# A minibinder for the N-terminal domain of a butirosin biosynthesis protein H relative

Let me begin with a lysine. It sat in a loop of our target, a Bacillota protein with a butirosin biosynthesis protein H N-terminal domain, and the backbone of a 75-residue minibinder gathered around it with hydrogen bonds. Everything I say about binding rests on computed structures and computed outcomes, with nothing measured.

The target: MSDNIMVPKHRRIKIMKKIITGIKHHLDDYECMWNGIEDIYMNKTNEKIPDQFFFSMAGFCGFTYLQTNKSDIKRMVSFGEGRTKQMYKYLAPIVGFDYQFSECRTPETALTKAKREIDIGNPIVIGAFDMYYLEYLPKLYHKEHIPFHYFLMIGYDDKEEKIYLYDCGRKDIQELSYKNVLLGMNAEYPGLCKPNTICKITMNKPKDKKYIIKKCLEDKANLYINPPTNFMGVKGIKKLANELPKWEEEIGKKETRKVILNMINFLGSVPKTPNRLLGIDEPDDITYMCSRDKFGRVLDEIGNEYDNLYFKRSSGLFKESGKEFTELCDIFIDYILNDKDIFERASQIITKIGRIEYEAYTLIKQGLKEL

The starting binder: MRQLHNVMKNKIFQTLIKIYDEDPEISAPTMPKIWIKFLRALYDLMTDPKVTIPDFKQRIKDTLDEFGYPEITLN

The two are predicted to dock like this:
């Protein structure tokens, strides 16, 4: 109890403002969930995780093939291992952080907890968040509910009633009003996300960058070369190549077209539709390399940094594999648009991809011995 | 913007699947025509700052009406 009865009332009510400084923001619009971890790592270690390294490790640049008759899509082809949901659990011991998701009863409680982390100098991951309430994205703001976004809160201002944040798709610090924060945190989608969720990240003993690269690349190579099941990695792609020419007989033309449409829809990570599909008679300025170009660039960057020729050779093979994926996409379009008989050619391309990527991952494992 | 692109690509794909399910006799040339119009609408949404999400949704509806599927809606 203060005995200063003449003290103005506002001295006992403090307007809090705090912005964590010195964070070197890592622009990576491919996956919002772990971009904040990349920023925290850079801040703690002054080392940069290569652009799209974690994207490549999250199961984009691998292979899975499943047959099912219980789904709208009778043959499920994924060019990855589907690790996205488990990336925090996977990365935590490798990168050297602890994480705690808190699913709060109210958005006010979540915001209060987030401010407490800011007060002690800890940026905090907010997500899932509904992009409908992102003031700084005018194309989305009040236009469409997309309750799957994550960002890194780095500050707040109680007087101005706003938070400060880094968004994976924007270089500069962004701002959100408390009103829109409280609304956007109420992002709920049964089976995918819970409302009013924040993630505390504690990174007191970050691991050496070289160790992180070694562990992730070894695990990635093993998922392809020595897959745990017959529908993954090198075994899965061989199964696809052998079975794809049988699809029209096994499931009929209608279901096969649905499978091929699904494959075209997810072959590229590029937001551009092929010019041929738009009726534009001009070469594409972007190729559809199924993210192999991104993994190749990651490997080339690591190869340059550590003087590792195996990684640079592997980079070249992933770029070559990406060109085969471009050809695969083109003949799938021919099938859909022109009813061309492409299944023997597709099988040959897929077989070639399998061989190229096996060699590429073998080179990675050889390169790891010198890392 | 990557999330917007991915969400809308998936929505137009699911809409195509609905057409296949509701019209098992749809001709092989018809589906690509519908698909191209959907993809052009998405291209314009992503590349033209004047195209809004309501404009995009209206173009999907207009395409569905044009090809005889007025009861199908963008998922």
């Amino acid at each position: 109890m203060s005995d200063n009865i003449m003290v103005p009332k506002h001295r006992r009510i403090k307007i809090m403002k705090k912005i964590i400084t010195g964070i070197k923001h890592h622009l990576d619009d491919y996956e919002c969930m772990w971009n904040g971890i990349e920023d925290i790592y850079m801040n703690k270690t002054n080392e940069k995780i290569p652009d799209q390294f974690f994207f490549s490790m999250a199961g984009f640049c691998g292979f899975t093939y499943l047959q099912t008759n219980k789904s709208d899509i009778k043959r499920m082809v994924s060019f990855g291992e589907g690790r996205t949901k488990q990336m925090y659990k996977y990365l935590a011991p490798i990168v050297g952080f602890d994480y705690q998701f808190s699913e709060c009863r109210t958005p006010e409680t979540a915001l209060t907890k987030a401010k407490r982390e800011i007060d002690i100098g800890n940026p905090i991951v907010i997500g899932a968040f509904d992009m409908y309430y992102l003031e700084y994205l005018p194309k989305l703001y009040h236009k469409e509910h997309i309750p799957f976004h994550y960002f890194l809160m780095i500050g707040y201002d109680d007087k101005e009633e706003k938070i400060y944040l880094y968004d994976c798709g924007r270089k500069d610090i962004q701002e959100l009003s408390y009103k829109n924060v409280l609304l956007g945190m109420n992002a709920e989608y049964p089976g995918l996300c819970k409302p009013n969720t924040i993630c505390k990240i504690t990174m007191n003993k970050p691991k050496d960058k070289k160790y992180i690269i070694k562990k992730c690349l070894e695990d990635k190579a093993n998922l392809y070369i020595n897959p745990p099941t017959n529908f993954m990695g090198v075994k899965g792609i061989k199964k696809l190549a052998n079975e794809l020419p049988k699809w029209e007989e096994e499931i009929g033309k209608k279901e096969t077209r649905k499978v091929i449409l699904n494959m075209i829809n997810f072959l590229g990570s590029v937001p551009k539709t092929p010019n041929r599909l738009l009726g534009i008679d001009e070469p594409d300025d972007i190729t559809y390399m199924c993210s192999r170009d991104k993994f190749g660039r990651v490997l080339d960057e690591i190869g340059n940094e550590y003087d590792n020729l195996y990684f640079k050779r592997s980079s070249g093979l992933f770029k070559e594999s990406g060109k085969e994926f471009t050809e695969l996409c083109d003949i799938f379009i021919d099938y859909i648009l022109n009813d061309k008989d492409i299944f023997e050619r597709a099988s040959q391309i897929i077989t070639k991809i399998g061989r190229i990527e096996y060699e590429a991952y073998t080179l990675i494992k050889q390169g790891l011995k010198e890392l | 913007m990557r999330q917007l692109h991915n969400v809308m690509k998936n929505k137009i794909f699911q809409t195509l699947i609905k057409i296949y399910d509701e019209d098992p006799e749809i001709s092989a040339p018809t589906m690509p025509k519908i698909w191209i119009k959907f993809l052009r609408a998405l291209y314009d949404l992503m590349t033209d700052p004047k195209v809004t999400i309501p404009d995009f949704k209206q173009r999907i509806k207009d395409t569905l009406d044009e090809f005889g599927y007025p009861e199908i809606t963008l998922n």

That lysine was target K139. Elsewhere, the binder's first helix ran past target I146, N265 and K258, while its second met a hydrophobic patch around target I264, L277 and I336.

## Round 1: H5E + P32V + L39F

Predicted binding under H5E + P32V + L39F was greatly improved. In helix 1, H5 had rested on target P271 and hydrogen-bonded to its backbone, whereas glutamate found no lasting partner. In helix 2, valine kept proline's contact with target L337. L39 had leaned on target T273 and L277, while phenylalanine only grazed T273 and L278.

The new interactions lay mostly elsewhere: binder K9 bonded to the backbone of target G268, binder N10 bonded to target N265, and binder F13 traded target I73 for I264. Perhaps helix 1 seated better, though I can't credit any single substitution. This became the working design.

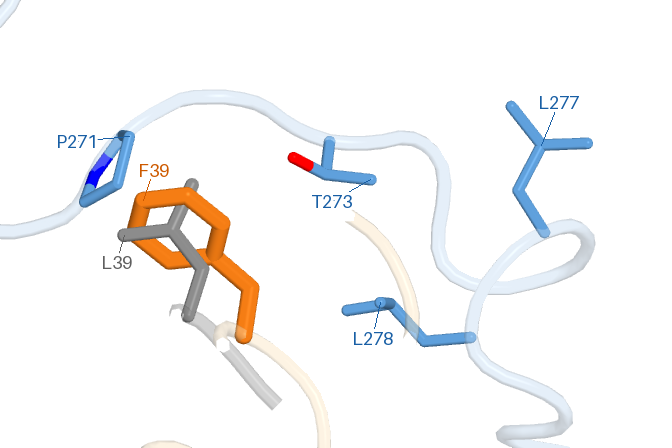
L39F beside target P271, T273, L277 and L278, with the old side chain gray, the new one orange and target residues blue. Dashes in these pictures mark polar contacts in a single prediction; the text counts only contacts that most of the models share.

## Round 2: P54E

For P54E, the modelled consequence for complex formation was a loss. Proline and glutamate alike, in helix 3, only brushed target K143, and the opposite charges formed no salt bridge. The contacts didn't explain the decline, and proline stayed.

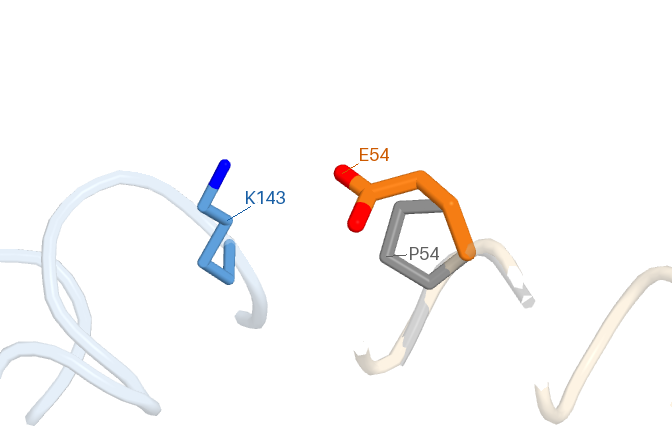
P54E beside target K143.

## Round 3: M1D + Y43I + P54S

If I had to sum up the prediction for M1D + Y43I + P54S, it'd be much worse. The binder's opening methionine had lain against target K139, but aspartate held no stable contact. Position 43, in helix 2, switched from target I280 to L278, and serine lost proline's faint touch on target K143. Losing methionine's nonpolar contact may have mattered, but it wasn't tested alone. None was kept.

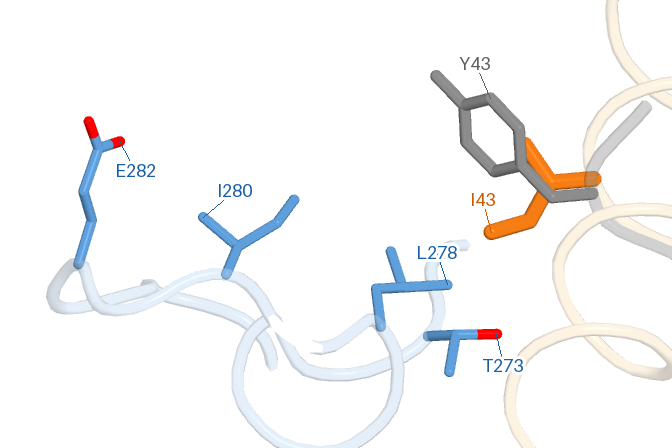
Y43I with target T273, L278, I280 and E282.

## Round 4: K9L + W35F + L45Y

Under K9L + W35F + L45Y, computed binding was severely impaired. K9, in helix 1, had bonded to the target backbone at N265 and G268. In helix 2, W35 had nestled among target I264, I333, I336 and L337, and the backbone of L45 had bonded to target K139.

The variant couldn't be placed reliably, so I can only reason from chemistry. Leucine's side chain cannot donate lysine's hydrogen bonds, and phenylalanine fills less space than tryptophan. Any of the three might have contributed, and the working design stood.

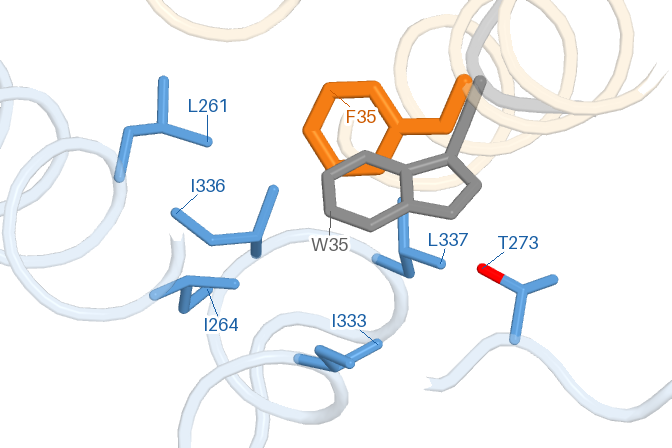
W35F laid onto the earlier design's pose, among target L261, I264, I333, I336 and L337.

## Round 5: N10L

N10L brought a large predicted loss in complex formation. This helix 1 asparagine had hydrogen-bonded to target N265, which leucine scarcely reached. Binder I17 also came off target L261, and binder P24 off target K254. Since leucine is similar in size but has no amide, I infer that the polar pairing helped position the helix. Asparagine stayed.

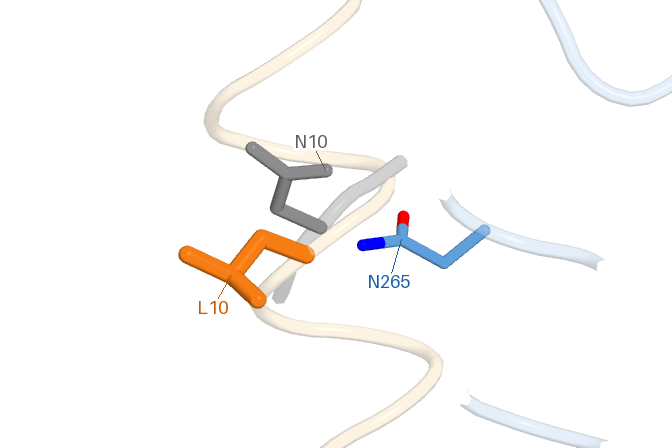
N10L beside target N265.

## Round 6: Y20V

In a word, the prediction for Y20V was better. Late in helix 1, tyrosine had lain against target R257 and L261. Valine sat against R257 and K258, and neighboring binder I17 gained contact with target N262. A compact side chain may have let the two helices fit more snugly. Valine joined the working design.

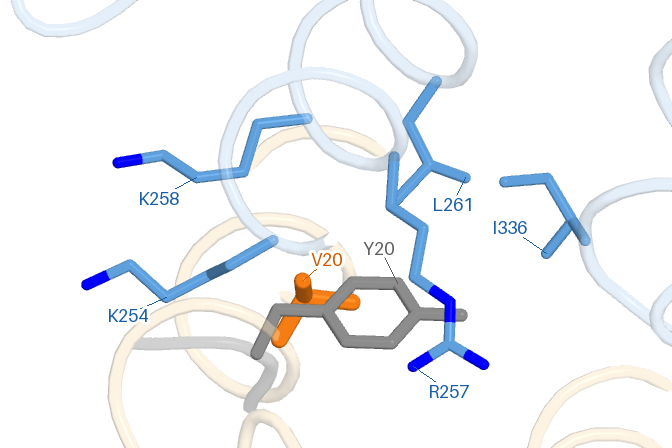
Y20V with target K254, R257, K258 and L261.

## Round 7: D48N

Modelled binding under D48N was essentially preserved. This loop residue bonded to target K139 through its backbone both before and after, which probably explains why removing the side chain's charge mattered so little. The working design kept aspartate.

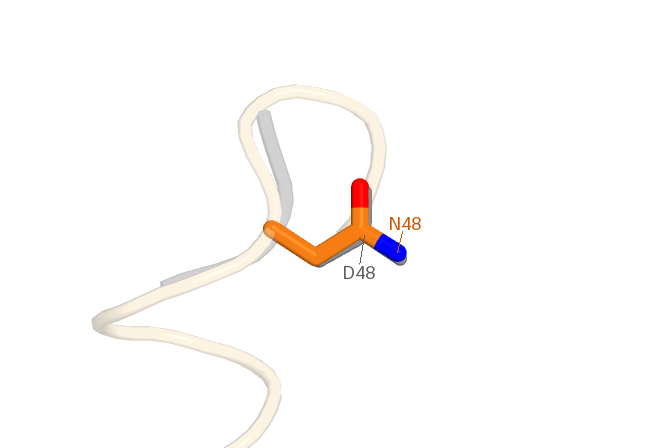
D48N, with no target residue near enough to be drawn.

## Round 8: R2K

R2K made no real difference to predicted complex formation. At the start of helix 1, arginine had bonded to the backbone of target D29 and Y30 and rested on Y30, close to the similarly charged target R83. Lysine still rested on Y30 and bonded to D29 through its own backbone. Lost bonding and eased repulsion may have balanced out. Arginine remained.

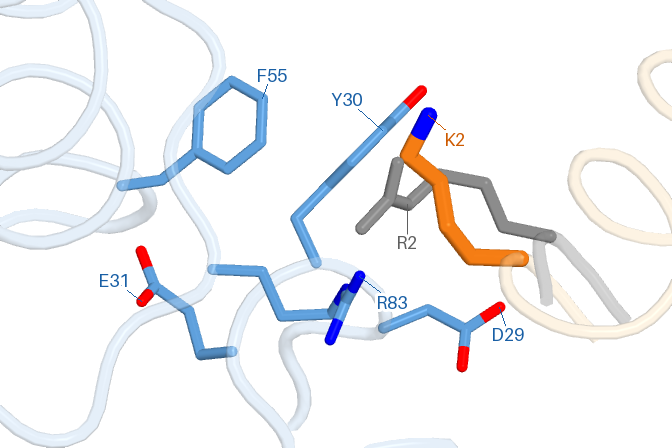
R2K with target D29, Y30, E31 and R83.

## Round 9: V32K

My one word for V32K, as computed, would be better. Lysine kept valine's contact with target L337, plausibly because its long hydrocarbon stem can lie against a leucine while the charge stays in water. Nearby, the backbone of binder I26 gained a bond to target R257, and binder A28 settled against target N338 and D339. Those gains apparently outweighed a lost bond from binder R40 to the backbone of target G279. Lysine was carried forward.

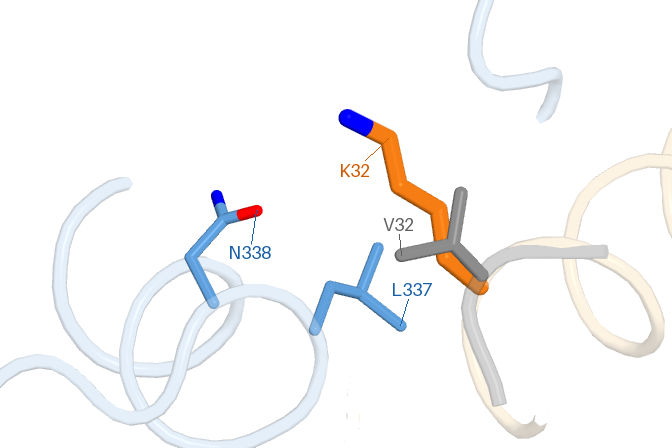
V32K beside target L337 and N338.

## Round 10: A28S

Expected binding under A28S was sharply impaired. Alanine, in helix 2, had been tucked against target L337, N338 and D339; with serine, no dependable arrangement of the complex emerged. Serine adds only a hydroxyl, so I suspect this spot lacked either the room or a hydrogen-bond partner for it. Alanine stayed.

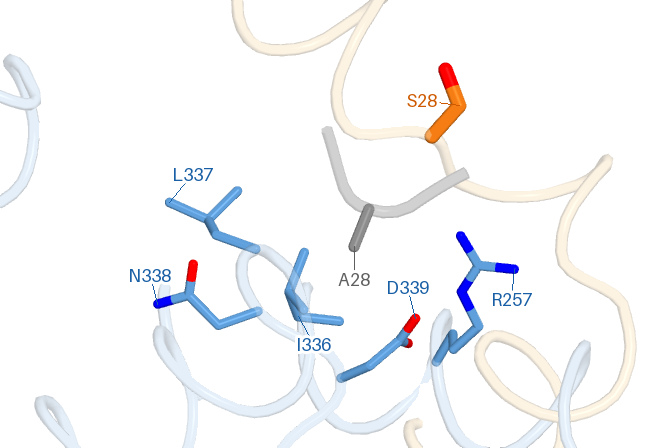
A28S laid onto the earlier design's pose, near target R257, L337, N338 and D339.

## Round 11: V7F + F13I + I17W

With V7F + F13I + I17W, all in helix 1, the computed consequence was a loss. Phenylalanine at position 7 kept target I146 and added E144 and F148. Isoleucine at 13 held target L261 and N265 but let go of I264. Tryptophan at 17 kept target I73 and K258 and reached D72, giving up L261 and N262. My reading is that the new contacts couldn't repay a looser fit along the target helix, though the substitutions weren't separated. All were set aside.

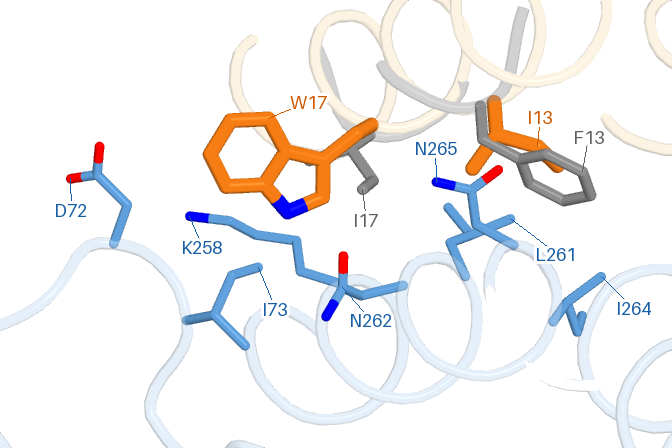
I17W and F13I with target D72, I73, K258, L261, N262, I264 and N265.

## Round 12: M8R + K11T + I26W

I'd sum up the forecast for M8R + K11T + I26W as far worse. In helix 1, M8 had rested on target E144, yet arginine found no consistent partner despite its complementary charge. Position 11 skimmed E144 either way. In the loop, I26's backbone bond to target R257 gave way to tryptophan lying on L261 and N262.

The whole binder shifted, and its K9 lost a hydrogen bond to target N265. The bulky tryptophan might have driven that movement, but I can't single it out. The working design was unchanged.

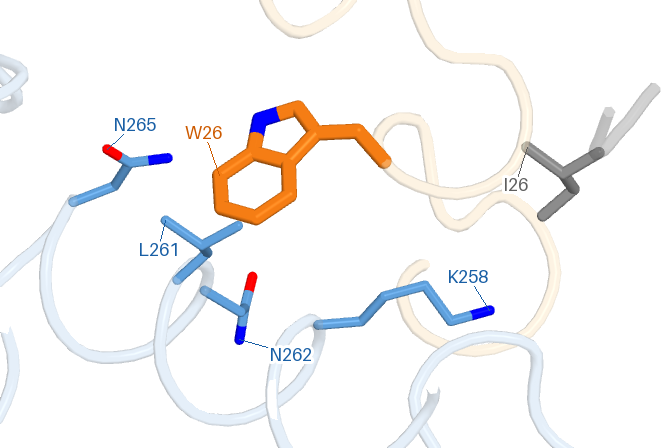
I26W with the old binder laid onto the new pose, near target K258, L261, N262 and N265.

## Round 13: F13I + L16P + F39R

Predicted binding under F13I + L16P + F39R was heavily impaired. Isoleucine at 13 again lost target I264. Proline kept leucine's contact with target L261, but it lacks a backbone NH and may have distorted helix 1. Arginine at 39 kept target L278 and added T273, bringing charge to a rather oily surface. Binder K32 gained a bond to target N338, while binder K9 lost one to target N265. The blame couldn't be divided, and none was kept.

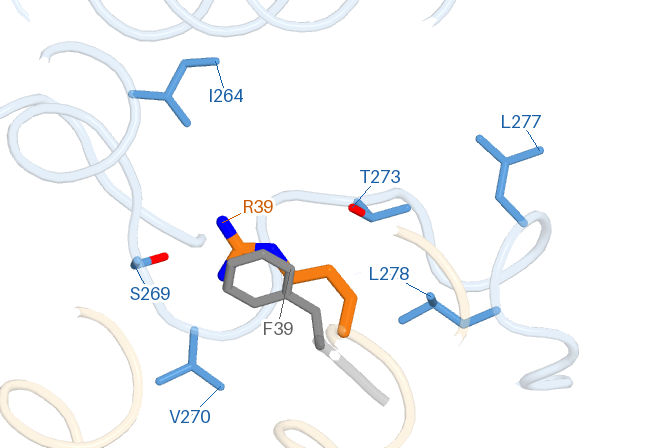
F39R with target S269, V270, T273, L277 and L278.

## What this target wants

The best design carried H5E + Y20V + P32K + L39F and was predicted to bind far better than the start.

Its sequence: MRQLENVMKNKIFQTLIKIVDEDPEISAPTMKKIWIKFFRALYDLMTDPKVTIPDFKQRIKDTLDEFGYPEITLN

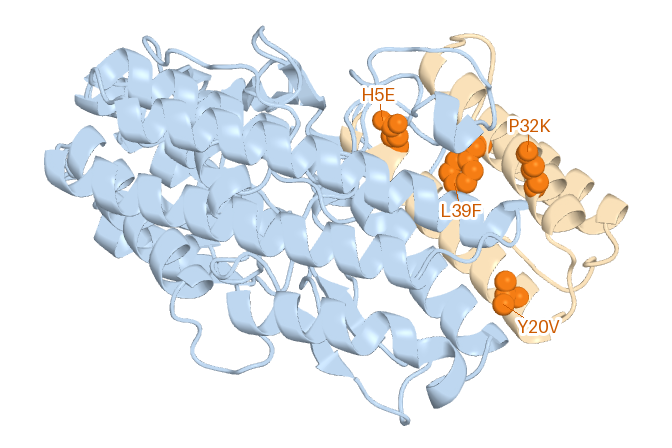
The whole final complex, with the target pale blue, the binder pale orange and side chains that differ from the start as orange spheres.

So what did the predictions favor? Facing target N265, they favored hydrogen-bonding side chains: binder N10 most clearly, and probably K9. Around target L261, I264 and I336, they favored hydrophobic ones, namely binder F13, L16, I17 and W35, although these were changed only in combinations. Compact residues suited the edge of that patch, with valine at binder position 20 and alanine at 28, while lysine at 32 suited target L337.

Target K139 was held largely by the binder's backbone, and position 48 tolerated a conservative swap, as did position 2 beside target Y30. The predictions argued against leucine at 10, serine at 28 and glutamate at 54. Less directly, they warned against shrinking the aromatics at 13 and 35, putting tryptophan at 17 or 26, placing proline inside helix 1, or adding a charge merely because its opposite lay nearby.